User: The target is a DUF2007 domain-containing protein from Bacteroidota, possibly just one domain of it: MEDVKLVFTGSAIEASFIAEILEENGIPFILRDTLDESIIAGWASGSPEDSGLIYVENNDFAKADEVIKVYLSTR

The starting nanobody, numbered sequentially along its chain, is: QVQLQESGGGLVQAGGSLRLSCAASGSTSTPLQDGWYRQAPGKEREFVAGIFQGGITNYADSVKGRFTISRDNAKNTVYLQMNSLKPEDTAVYYCAVEMPRRGRYYYPSGAEFDYWGQGTQVTVSS

This is the structural model for those sequences.
């Protein structure tokens, strides 16, 4: 099992766009929506602005971080 | 291959505190998410608290402000600090973990907990 590292925290919508960019760059990722878990698991609360999480494998972190920073600077 | 063991349950009077522990064995990887769930007799199992790798936490509204989830990565143990306990908190408490999966490269909707503990009884008397 590969260790992973958190590379992005933000809205679920923005995380979805970033996930598409990572896919286009051939970078595997794990995307989680902490508010979606609240709906499945019952009553839980979180901020929509930080409900989207993206993890990548440690070996991919530097490339993923760079790709994400370019996206955020040009959107 | 991951085994989870809860401890720290018991009988406590209303207004009291308990700290639950969940020790994991059989894996060297850090979980993607740890969670606590509870089930009272005749009721559906309900979410209590969760912690994601990186430190983001969430809580059921019924426990927010009274319960705190935390994790000690060195001990591979997740905790639930339960303060200001109420009789309505009486339940069997279960811990659960989600492990990163080999070969996954895009999101699933919702969380999937891979391993569950056997549960520990918490009873809050009035």

All structures and binding changes here are computed predictions, not observations.

The first design combines N58V in CDR2 with R104W in CDR3. N58 grazes target T34 and S45, and R104 grazes target F29. Is this variant predicted to be the better binder?

Reply: Yes, it is predicted to be better, and it becomes the parent sequence. V58 packs against target T34, while W104 lies across target E23, G26, I27 and P28. Both probably turn a glancing contact into buried surface, though their contributions cannot be separated.

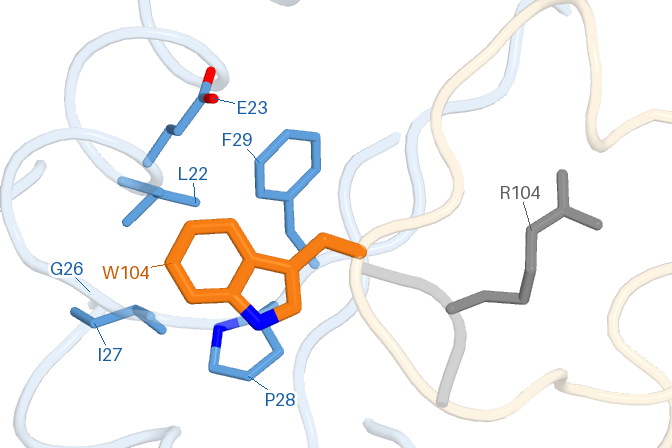
R104W beside target E23, G26, I27 and P28, with the old side chain gray, the new one orange and target residues blue. Only one of the repeated predictions is pictured each time, with dashes for its possible hydrogen bonds; the description keeps to bonds found in a majority of the models.

User: In CDR1, L32 rests against target R32 and Y55. Where does L32G stand relative to the parent sequence?

Reply: Far behind in predicted binding. No reliable pose emerges. Glycine probably leaves a hollow where leucine covers the target's strands, and may also loosen the loop.

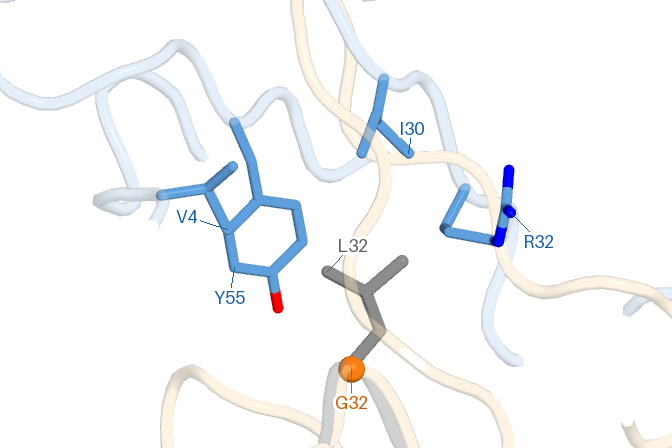
L32G, laid onto the parent's pose, with target V4, I30, R32 and Y55.

User: Next, L32Y changes that same leucine, alongside G103D in CDR3, where the glycine brushes target P28 and F29. True or false: this variant binds less tightly than the parent sequence.

Reply: True, it is predicted to bind much less tightly, and its placement is uncertain. Tyrosine may be too bulky for the leucine's site, or aspartate may disturb CDR3.

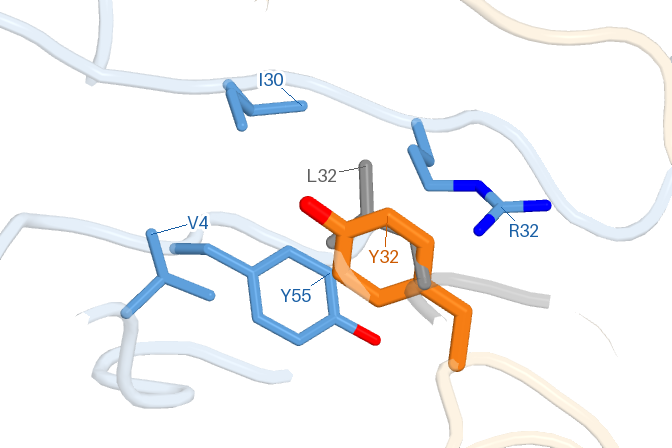
L32Y with target V4, I30, R32 and Y55.

User: Consider S29Y, Y106N and Y107V. In CDR1, S29 skims target D3. In CDR3, Y106 skims target F29 and L31, and Y107 packs against target R32. Do these mutations hurt binding?

Reply: No, they are predicted to be essentially neutral, so the parent sequence stays. Y29 covers target M1, E2 and D3 and hydrogen bonds to the M1 backbone. N106 hydrogen bonds to target E23, and W104 reaches target I30, but V107 only grazes target L31 and R32. Gains and losses may cancel.

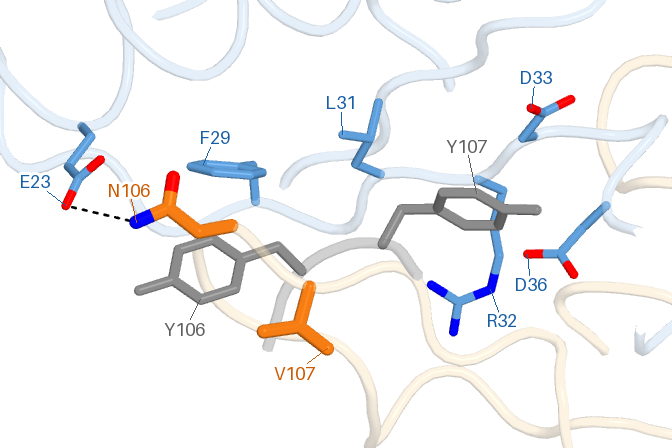
Y106N and Y107V with target E23, F29, L31 and R32.

User: P108 in CDR3 makes only slight contact with target D36. Is P108T predicted to be the better binder?

Reply: No, it is predicted to be comparable and is not kept. T108 merely brushes target L31 and R32, although binder Y106 gains packing on target I30 and a backbone hydrogen bond with L31. Threonine seems to add too little surface to matter.

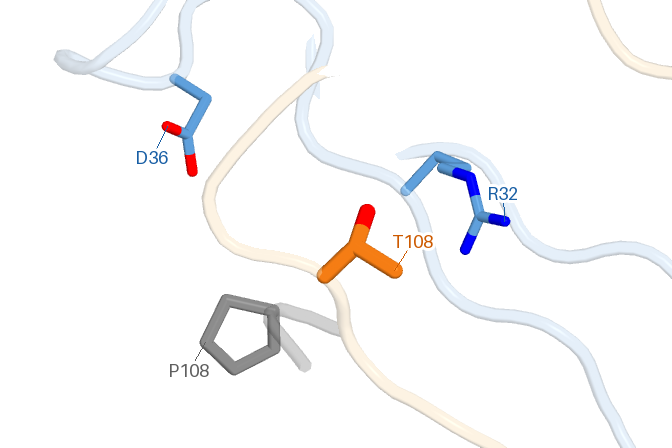
P108T with target R32 and D36.

User: In CDR2, F52 lies against target R32, T34 and L53, and V58 against T34, while Y107 meets target R32. Where does F52L with V58N and Y107G stand?

Reply: Behind the parent sequence in predicted binding. The nanobody shifts: L52 and N58 meet target W43, N58 hydrogen bonds to target S45, and G107 hardly reaches the target. Binder Y59 and D61 lose their backbone hydrogen bonds to target S45 and W43. Removing both aromatic rings from target R32 may destabilize the original arrangement.

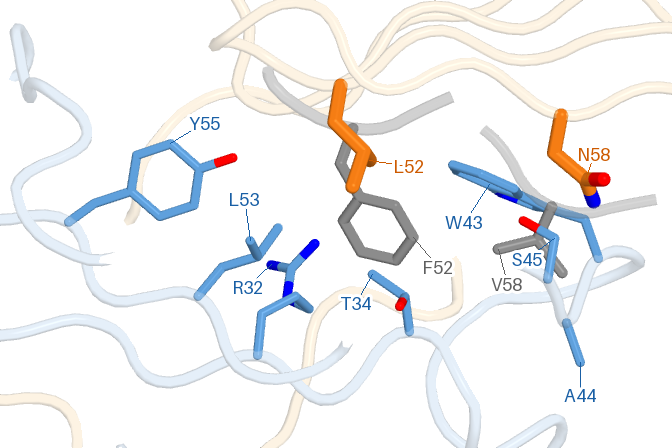
F52L and V58N with target R32, T34, W43, S45 and L53.

User: Now F52L comes with I56L, whose CDR2 isoleucine lightly touches target T34, D50 and L53. True or false: this variant binds less tightly.

Reply: True, predicted binding is weaker, with no dependable pose. Both designs containing F52L fall behind, suggesting that leucine cannot replace the flat ring, though each carries other changes.

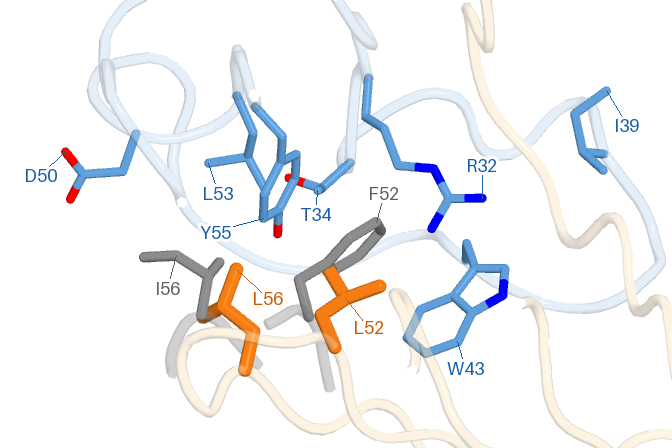
F52L and I56L with target R32, T34, D50 and L53.

User: Take Q33K, Y59W and Y107R. Q33 in CDR1 grazes target I39, Y59 in CDR2 forms a backbone hydrogen bond with target S45, and Y107 packs against target R32. Does this combination hurt binding?

Reply: No, it is predicted to help, and all three enter the parent sequence. The pose shifts. K33 forms a salt bridge with target E37 and packs against W43, despite sitting near the target's positive R32. W59 covers target A44, S45 and G46, with a backbone hydrogen bond to A44, while R107 just brushes target L31. Binder F47 and V58 now also meet target W43. The charge pair and the closer hold on this loop plausibly explain the gain, but no mutation is isolated.

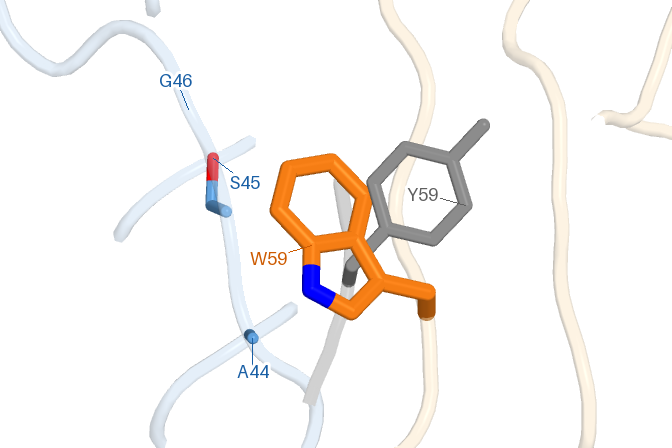
Y59W with target A44, S45 and G46.

User: F52 now rests on target R32, T34 and E37, and R107 brushes target L31. Is F52N with R107Y predicted to be the better binder?

Reply: No, it is predicted to be far worse, and no trustworthy pose results. Small, polar asparagine probably cannot cover what phenylalanine does, although restoring tyrosine at 107 may also cost something.

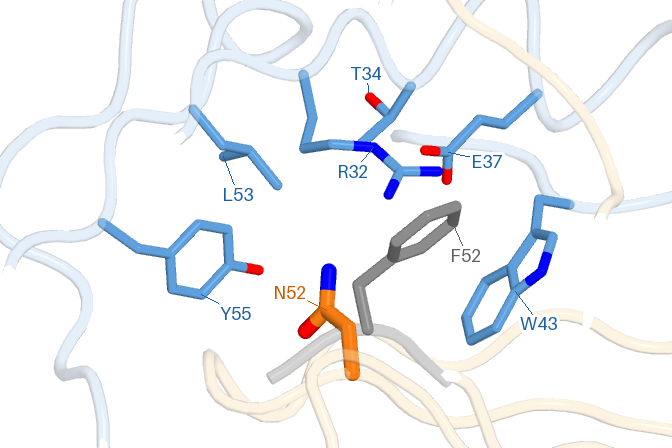
F52N with target R32, T34, E37 and W43.

User: Q53 in CDR2 packs against target Y55 and makes a backbone hydrogen bond with it. Where does Q53N stand?

Reply: Behind the parent sequence, according to the prediction. N53 keeps both interactions, but binder I56 loses its packing on target T34, and W59 its packing on target A44. The shorter side chain may reseat CDR2, though its own contacts do not explain the drop.

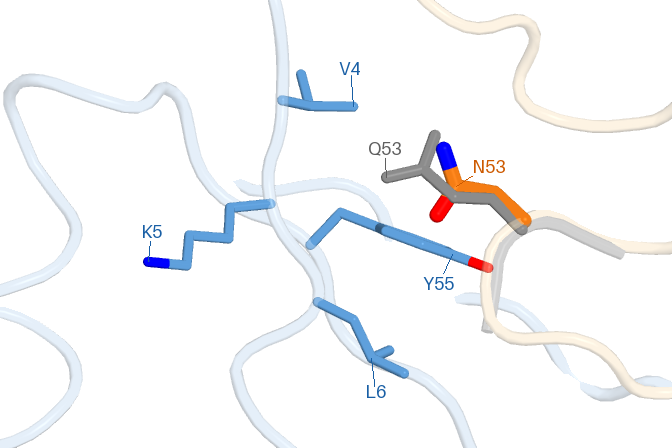
Q53N with target V4, K5, L6 and Y55.

User: P108 now has only a glancing contact with target E37. True or false: P108I binds less tightly than the parent sequence.

Reply: False, it is predicted to bind more tightly, and it is carried forward. I108 packs against target I30 and R32 and forms a backbone hydrogen bond with L31. Binder Y106 takes over from Y105 in bonding to the target F29 backbone, while W104 leaves target E23. Unlike proline, isoleucine has a backbone NH to offer a strand. So does threonine, which was neutral in an earlier parent, so the larger hydrophobic side chain probably matters too.

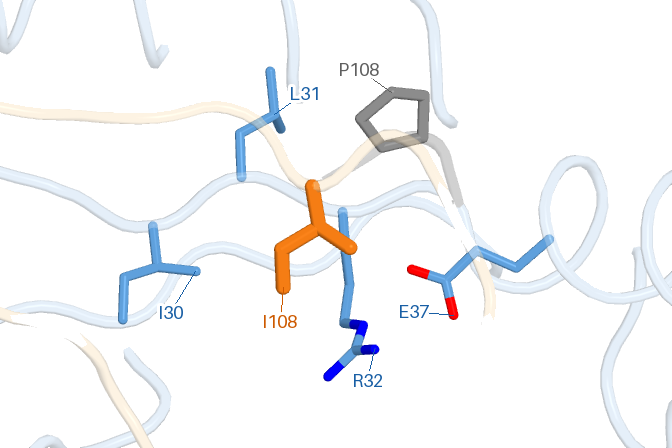
P108I with target I30, L31, R32 and E37, the old binder laid onto the new pose.

User: What about F52H, Y105D and R107Y? F52 contacts target R32, T34 and E37. In CDR3, Y105 packs against target E23 and F29, and R107 now against F29 and L31. Does binding suffer?

Reply: Yes, predicted binding suffers greatly. H52 hydrogen bonds to target E37 and touches T34 and L53, but leaves R32. D105 forms a salt bridge with target R32 and backbone bonds with F29 and L31, and Y107 makes a backbone hydrogen bond with R32. Meanwhile, binder K33 loses target W43, and T57 loses its bond to target G46. The new polar contacts apparently cannot repay the lost packing.

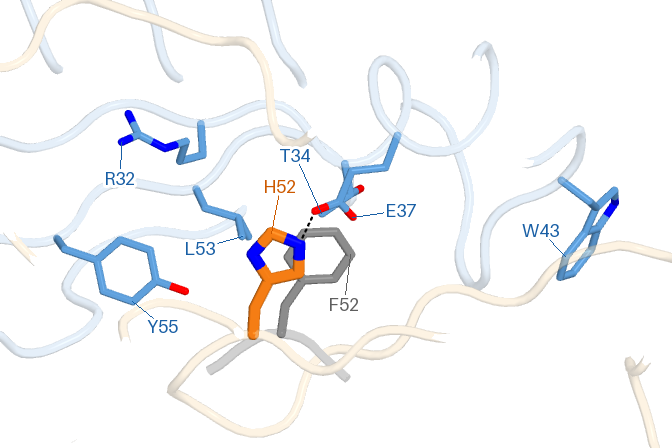
F52H with target R32, T34, E37 and L53.

User: I108 sits on target I30 and R32 and bonds to the L31 backbone. Is I108R predicted to be the better binder?

Reply: No, it is predicted to be far worse. R108 lies against target R32, bringing positive charges together, and the I30 packing and L31 bond disappear. Binder F52 also loses target R32. Repulsion and lost hydrophobic contact are the likely causes.

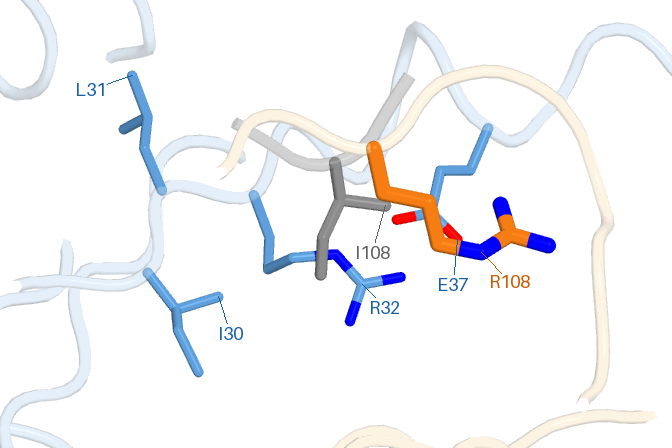
I108R with target I30, L31, R32 and E37.

User: V58 packs against target W43, A44 and S45. In CDR3, E98 forms a salt bridge with target R32, and Y115 grazes target M1. Where does V58I with E98L and Y115S stand?

Reply: Far behind in predicted binding, without a credible pose. Depriving target R32 of its acidic partner is a plausible cause, but the other two mutations could contribute.

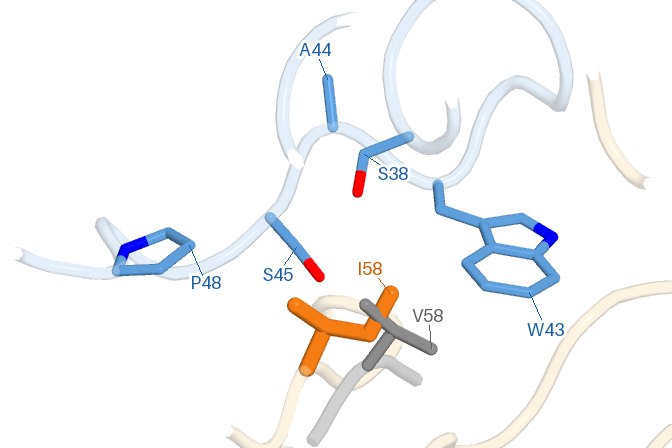
V58I with target W43, A44 and S45.

User: Binder L32 now packs against target I30 and Y55. True or false: L32F binds less tightly.

Reply: True, it is predicted to bind much less tightly. F32 touches target V4, R32 and Y55 but not I30. Binder T30, K33 and F52 lose contacts with target D3, W43 and R32, respectively. The ring probably displaces its neighbors. Together with the glycine and tyrosine designs, this suggests a site sized for leucine.

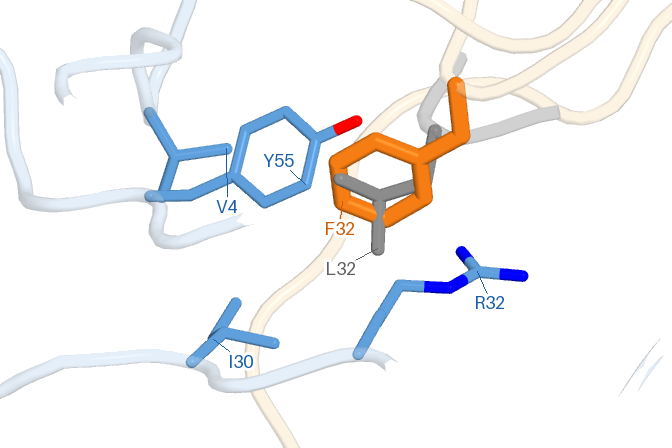
L32F with target V4, I30, R32 and Y55.

User: In CDR3, M99 packs against target M1, R107 against target F29 and L31, and S109 grazes target I40. Do M99Q, R107Y and S109M hurt binding?

Reply: Yes, the predicted loss is large, and the pose is too uncertain to reveal why. Each design restoring Y107 falls far behind, but always with other mutations present.

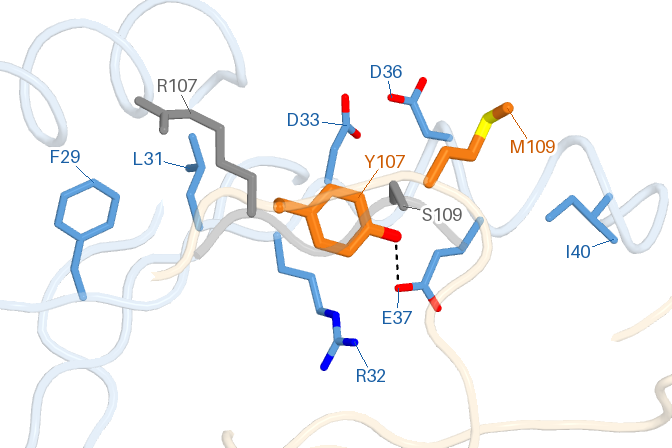
R107Y and S109M with target F29, L31, R32 and I40.

User: Binder S29 lightly touches target M1, E2 and D3. Is S29L predicted to be the better binder?

Reply: Yes, it is predicted to be better, and it is kept. L29 packs against target M1 and D3, and binder T30 gains a hydrogen bond to D3, although M99 leaves target M1 and R102 leaves E2. Leucine probably covers the target's N-terminus better than serine. Tyrosine also reached it, though its effect was mixed with other mutations.

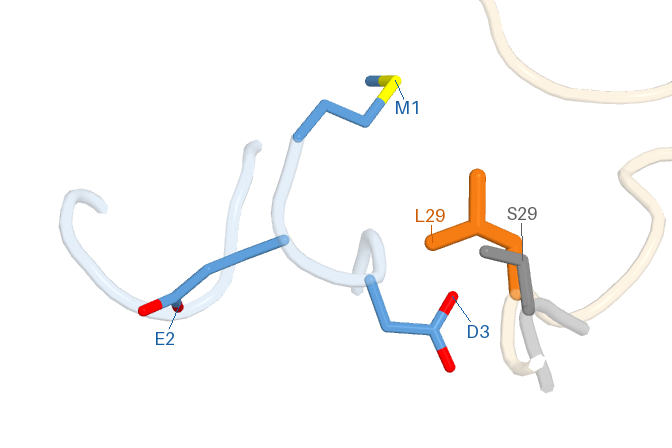
S29L with target M1, E2 and D3.

User: Which design is best overall, and what does this target want from a binder?

Reply: The best carries S29L, Q33K, N58V, Y59W, R104W, Y107R and P108I. It has a confidently modelled interface and is predicted to bind far better than the start: QVQLQESGGGLVQAGGSLRLSCAASGSTLTPLKDGWYRQAPGKEREFVAGIFQGGITVWADSVKGRFTISRDNAKNTVYLQMNSLKPEDTAVYYCAVEMPRRGWYYRISGAEFDYWGQGTQVTVSS

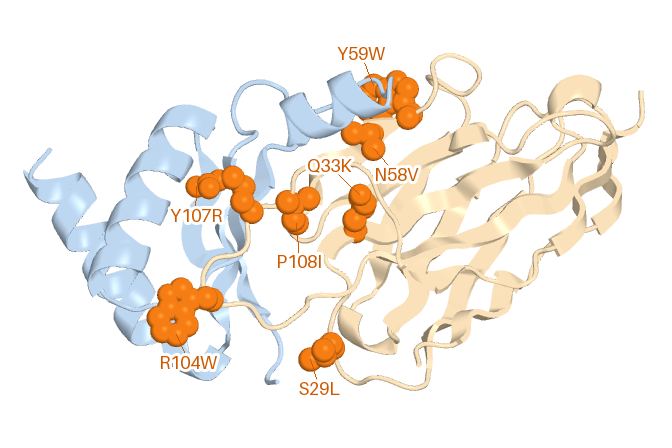
The final complex, target pale blue and binder pale orange, with side chains that differ from the start as orange spheres.

The predictions favor surrounding target R32 with closely fitted side chains: phenylalanine at binder 52, glutamate at 98 for the salt bridge, and isoleucine at 108. They favor leucine at 32 against target I30 and Y55, glutamine at 53 against Y55, and leucine at 29 over the target's N-terminus. Binder Y106 and I108 pair with the backbone of target F29 and L31.

On the target's W43 to G46 loop, the favored design places V58 and W59, with K33 reaching both W43 and E37. These arrived in combinations, so their individual value is less certain. The same holds for R107 and for W104, whose early packing is no longer prominent.

The predictions argue against glycine or an aromatic ring at binder 32, a shorter side chain at 53, and positive charge at 108. More tentatively, they discourage replacing F52 or E98, or trading snug packing for extra polar contacts.